How does a protein grip a surface where long, positively charged arginines crowd beside small nonpolar patches? Arginine can pair with an acid, donate hydrogen bonds or lie against a ring, so a binder has choices. Our target is a GNAT family acetyltransferase from Kineococcus, and our binder is a nanobody. All structures and binding outcomes here come from computation, not experiment.

Target: MIVRAMAPGDALAVAEFQTRTWDECYADLVPRAYLDAQRVPERFARWSRTLRTGARGCALAEVGGVVVGAVSWVPGELKSLYVAAGHRGSGVADRLLEHAIGTSSSTLWVFRDNARARRFYARHRFSVVDGSERVDAGTGVPEVQMSRP

Starting nanobody: QVQLQESGGGLEQAGDSLRLSCAASGLTFVGADYGWFRQAPGKEREFVAYIEPDDSRKYYTNSVKGRFTISRDNAKNTVYLQMNSLKPEDTAVYYCARFDWFDGSPDSEVYVYWGQGTQVTVSS

Numbering runs sequentially along each chain, not by an antibody scheme. At the start, the binder's framework and its CDR2 and CDR3 loops meet a helical stretch of the target from P41 to R52. Swaps are always in the binder, and each variant is compared with the working design, the best so far.

What happens with D107T and S108Y in CDR3?

Prediction: The modelled interaction gets much weaker. Both original residues hydrogen-bond through backbone to target R46, and D107 forms a salt bridge with target R56, which neutral threonine cannot do. The variant has no reliable placement, so its contacts are unknown.

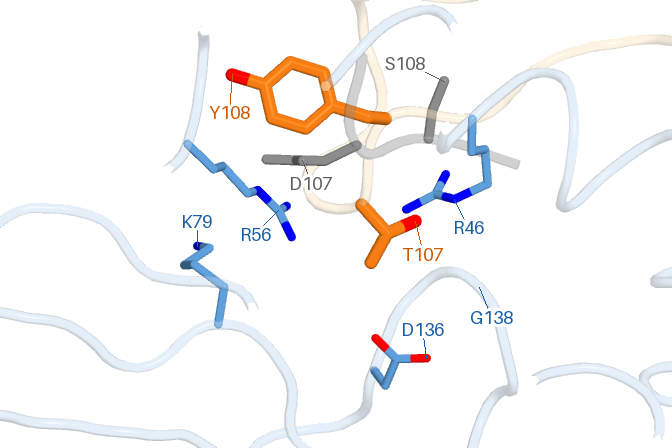
D107T and S108Y near target R46 and R56, with old side chains gray, new ones orange and target residues blue. Dashes in these pictures mark polar contacts in a single prediction; the text goes by what most predictions agree on, which may be fewer bonds.

What if S108Y comes with G31D and D33E in CDR1?

Prediction: This is expected to hurt badly. Binder G31 has no steady partner, and D33 only grazes target R49. Added acid might seem to suit arginines, but no dependable complex emerges, and the cause stays open.

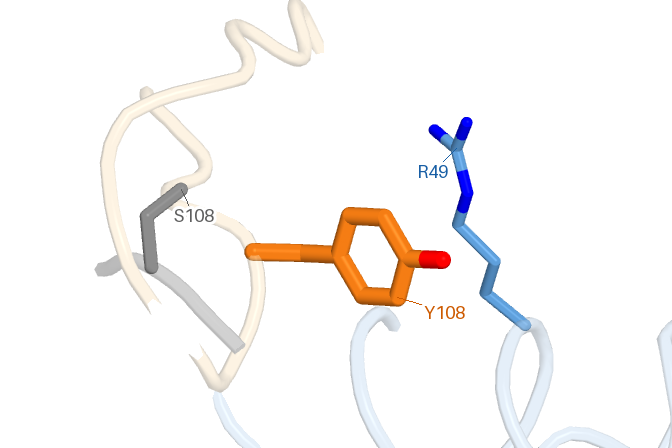
S108Y, shown with target R49.

How do E52T in CDR2 and P106D in CDR3 fare?

Prediction: The modelled interaction weakens. Threonine gives up the salt bridge from binder E52 to target R52, while aspartate replaces a proline resting on target R49. Either could matter, as the variant's position is uncertain.

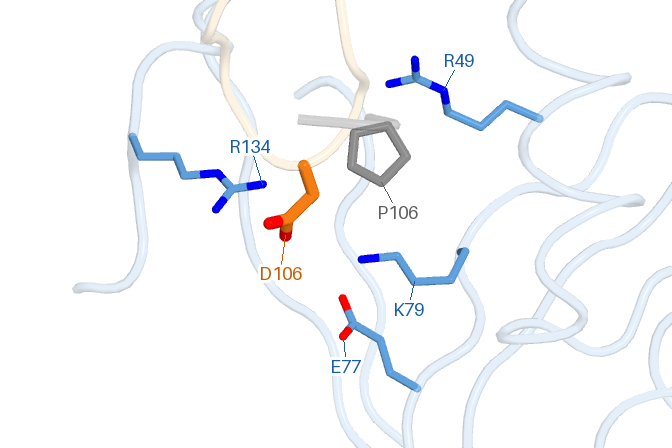
P106D near target R49, E77 and K79, with the variant laid onto the earlier pose.

And W101V, P106D and S108Y, all in CDR3?

Prediction: The modelled interaction gets much stronger, and this becomes the working design. Binder V101 keeps tryptophan's contact with target R49 but loses A45. Binder D106 forms a salt bridge with target K79 and a backbone hydrogen bond with R56, despite the like charge of nearby E77. Binder Y108 retains the backbone bond to target R46, lies against R49 and T50, and hydrogen-bonds to T53.

P106D and S108Y each appeared in losing variants, so context seems to matter. Perhaps the smaller valine lets the loop settle differently, but no swap earns the credit alone.

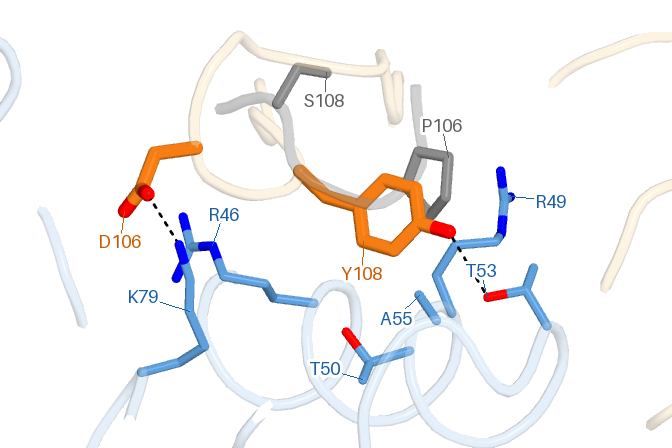
S108Y and P106D near target R46, R49, T53 and K79, with the old binder laid onto the new pose.

What about R57K in CDR2 with Y108N?

Prediction: The pair is expected to hurt greatly. Lysine preserves the positive charge that binder R57 holds near target R52, while asparagine lacks the ring covering target R49 and T50. Lost packing is plausible, though no trustworthy structure confirms it.

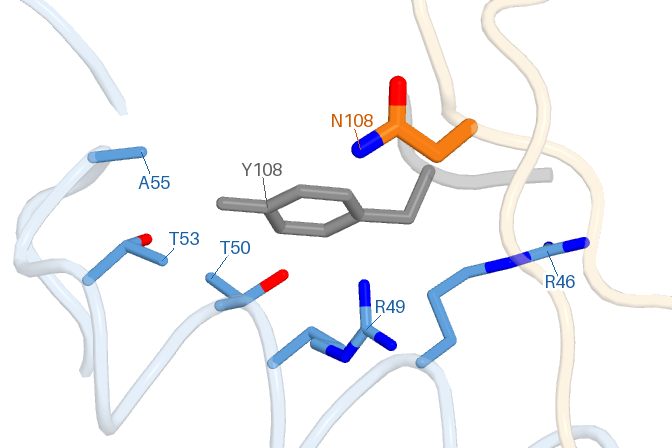
Y108N near target R46, R49, T50 and T53.

Suppose we combine D33E, E52T and D107T?

Prediction: The modelled interaction becomes far weaker. In the working design, these acids pair with target R49, R52 and R56, respectively. The threonines remove negative charge facing a positive surface, a likely cost, although the variant cannot be placed with confidence.

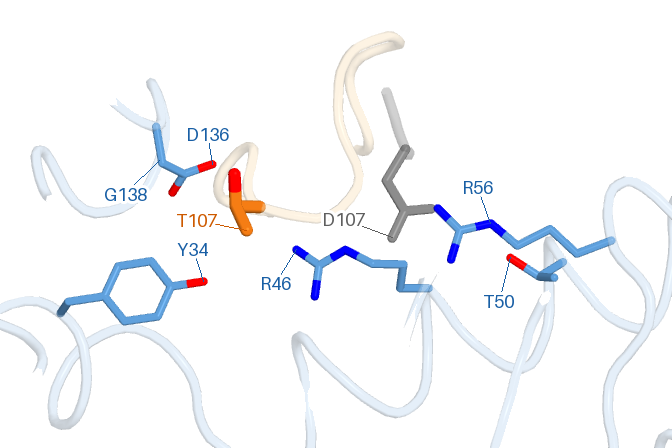
D107T near target R46 and R56, with the variant laid onto the earlier pose.

Where do V101I and D107Y take us?

Prediction: Toward a weaker modelled interaction. Isoleucine reaches target A45 as well as R49. Tyrosine still rests on target R46 but loses the salt bridge to R56, suggesting that extra packing does not repay the missing charge.

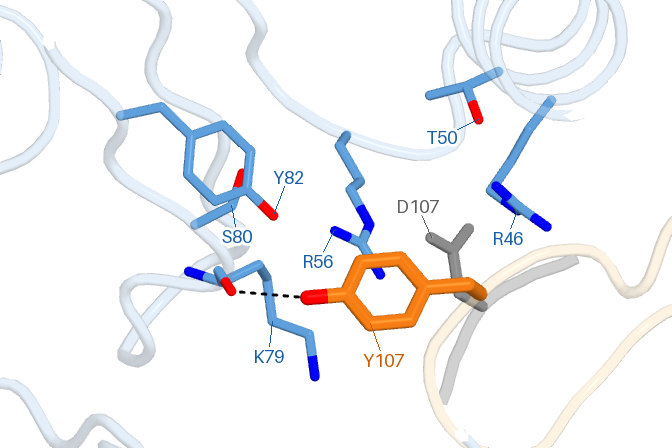
D107Y near target R46 and R56.

What do V101E and Y108Q do?

Prediction: They are expected to hurt considerably. Both put flexible polar side chains where valine and tyrosine lie against target R49. That arginine may prefer nonpolar cover here, but with no settled pose this remains a guess.

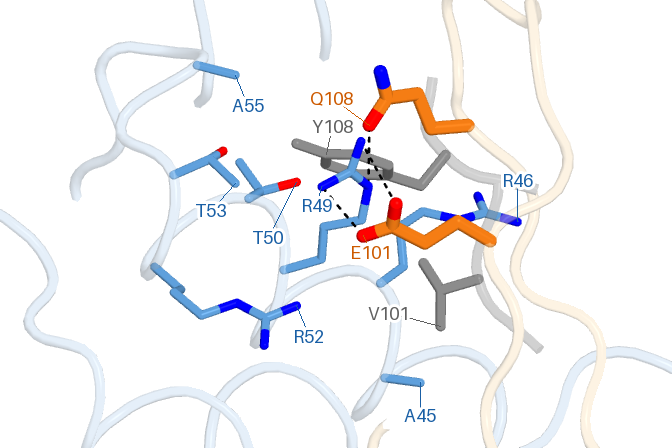
Y108Q and V101E near target A45, R46 and R49.

How does CDR2 take E52W and R57T?

Prediction: These swaps are expected to help, and both enter the working design. Tryptophan trades glutamate's salt bridge to target R52 and hydrogen bond to S48 for packing across S48, R49 and R52. Threonine still touches target R52, without arginine's like charge. Binder Y59 now packs against target S48 and hydrogen-bonds to R52 instead. Broader cover and less repulsion may both contribute.

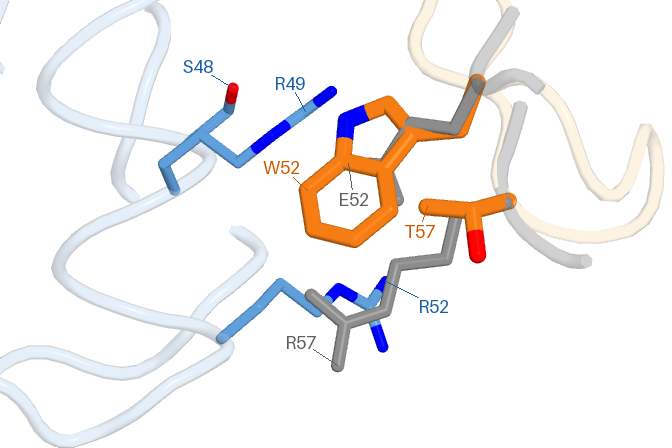
E52W and R57T beside target S48, R49 and R52.

What follows from Y50L, W52I and Y108M?

Prediction: A much weaker modelled interaction. Binder Y50 rests on target F44, W52 spans S48 to R52, and Y108 now lies on R46 and R49. The replacements are hydrophobic but lack flat rings, which may be why no convincing pose appears.

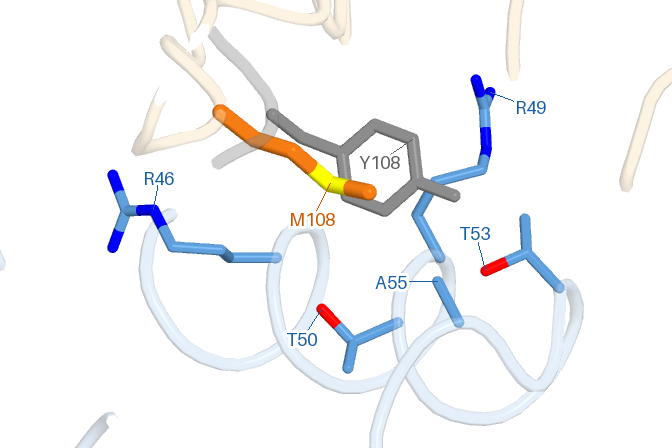
Y108M near target R46, R49 and T50.

How about W52L with V110P in CDR3?

Prediction: Expect these to hurt badly. Leucine offers target R49 and R52 less surface than tryptophan. Proline constrains the backbone where binder V110 nestles against target E42, A45 and R46. The docking is too uncertain to separate these possibilities.

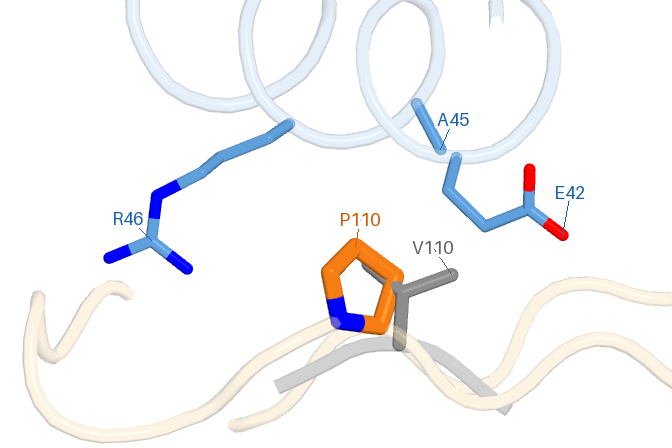
V110P near target E42, A45 and R46.

What comes of D33E, G104R and D107T?

Prediction: The modelled interaction weakens sharply. Binder E33 keeps the salt bridge to target R49, and binder R104, like the glycine, finds no lasting partner. Threonine forfeits the bridge to target R56, and binder Y59 loses target S48 and R52. A new bridge from binder D54 to target R52 apparently cannot compensate.

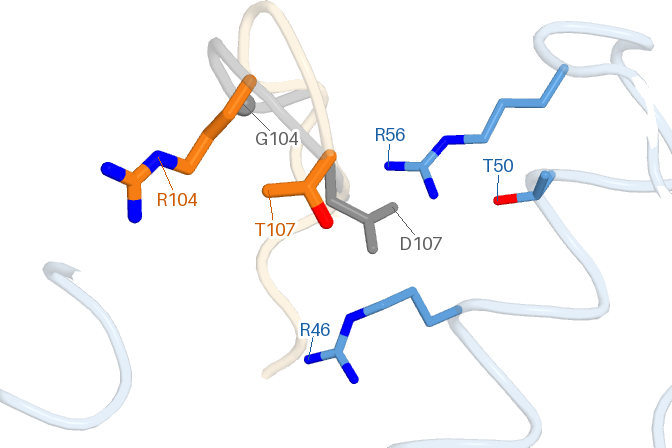
D107T and G104R, shown with target R46, T50 and R56.

And if D33E and D107T come with P53S in CDR2?

Prediction: This too is expected to hurt greatly. Serine loses proline's faint touch on target R49, which binder E33 still pairs with. Binder T107 packs on target R46 without bridging to R56, and binder Y59 loses the same partners. These recurring losses suggest the shared swaps are costly.

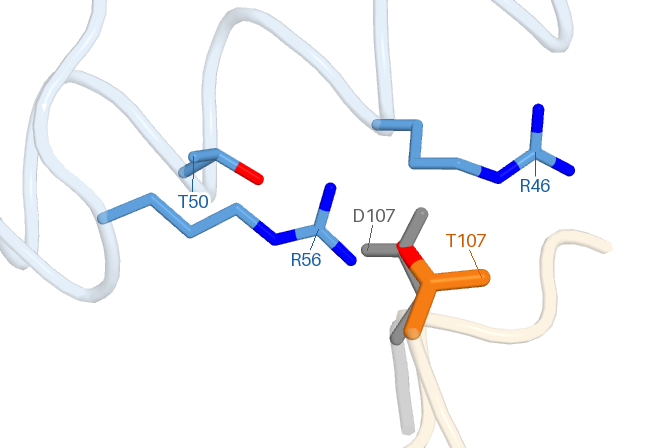
D107T near target R46, T50 and R56.

What of F99Y and Y108F, which add and remove a hydroxyl in CDR3?

Prediction: The modelled interaction gets far weaker. Binder Y99 keeps target P41 and adds A45. Binder F108 keeps the backbone bond to target R46 and packs on R49 and T50, while binder Y59 leaves target S48 for P8 and G9. These modest shifts do not explain so large a drop.

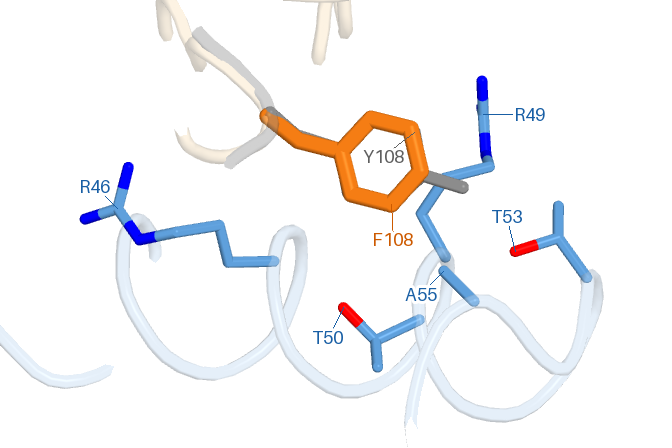
Y108F near target R46, R49 and T50.

How do V101K, D106G and V112I fare in CDR3?

Prediction: They are expected to hurt severely. Lysine brings positive charge toward target R49, glycine cannot pair with target K79, and isoleucine enlarges a residue touching target E42. The charge changes are natural suspects, but no reliable pose is available to check.

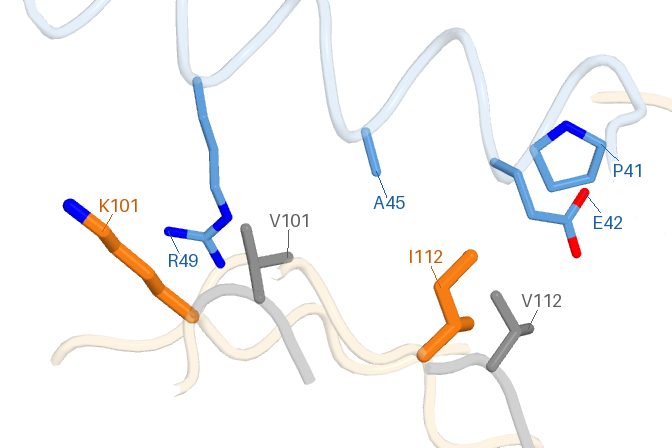
V112I and V101K near target E42, A45 and R49.

What about D33E and E109D, which change only the length of the acids?

Prediction: The modelled interaction is much weaker. Binder E33 pairs with target R52 as well as R49, while binder position 109 has no steady partner either way. Binder W52 gains a hydrogen bond to target S48 but stops packing on S48 and R49. The longer acid may disturb that cover.

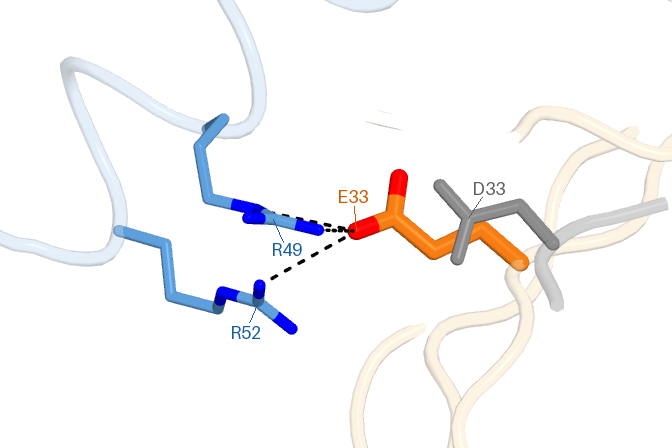
D33E beside target R49 and R52.

What happens with Y108K and V112F?

Prediction: The pair is expected to hurt a great deal. Lysine puts positive charge where tyrosine covers target R46 and R49, and phenylalanine adds bulk beside target E42. Repulsion or crowding could be responsible, though the variant's placement is doubtful.

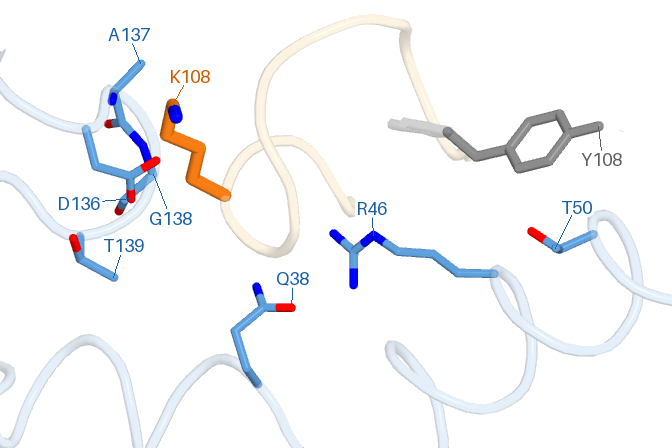
Y108K near target R46 and T50, with the variant laid onto the earlier pose.

The best design overall carries E52W, R57T, W101V, P106D and S108Y. Its modelled interaction is much stronger than the starting one, and its interface is confidently predicted.

Final nanobody: QVQLQESGGGLEQAGDSLRLSCAASGLTFVGADYGWFRQAPGKEREFVAYIWPDDSTKYYTNSVKGRFTISRDNAKNTVYLQMNSLKPEDTAVYYCARFDVFDGSDDYEVYVYWGQGTQVTVSS

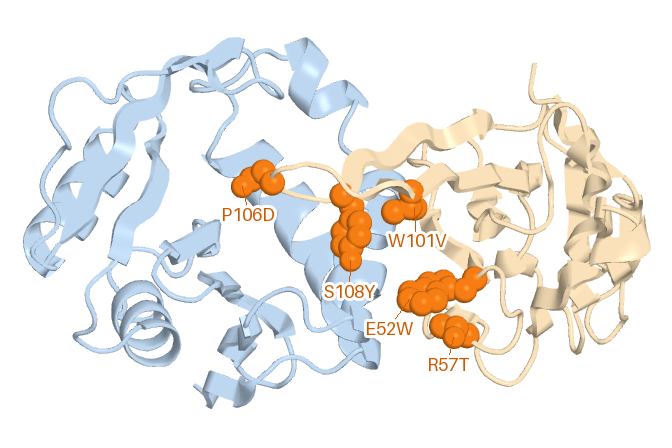
The final complex, with the target pale blue, the binder pale orange and the changed side chains as orange spheres.

So what does this target want? The predictions favor covering its arginines with binder W52 and Y108, alongside compact V101 and neutral T57. They favor short acids at binder 33, 106 and 107, facing target R49, K79 and R56. Binder F37, F99 and W114 pack on target P41, binder F47, Y50 and Y59 on F44, and binder V110 and V112 on E42, though several of these were never varied.

Since the swaps always come in groups, these preferences are inferences. The predictions argue against removing the acids at binder 106 and 107, lengthening D33, replacing W52 or Y108, or bringing positive charge toward target R46 and R49.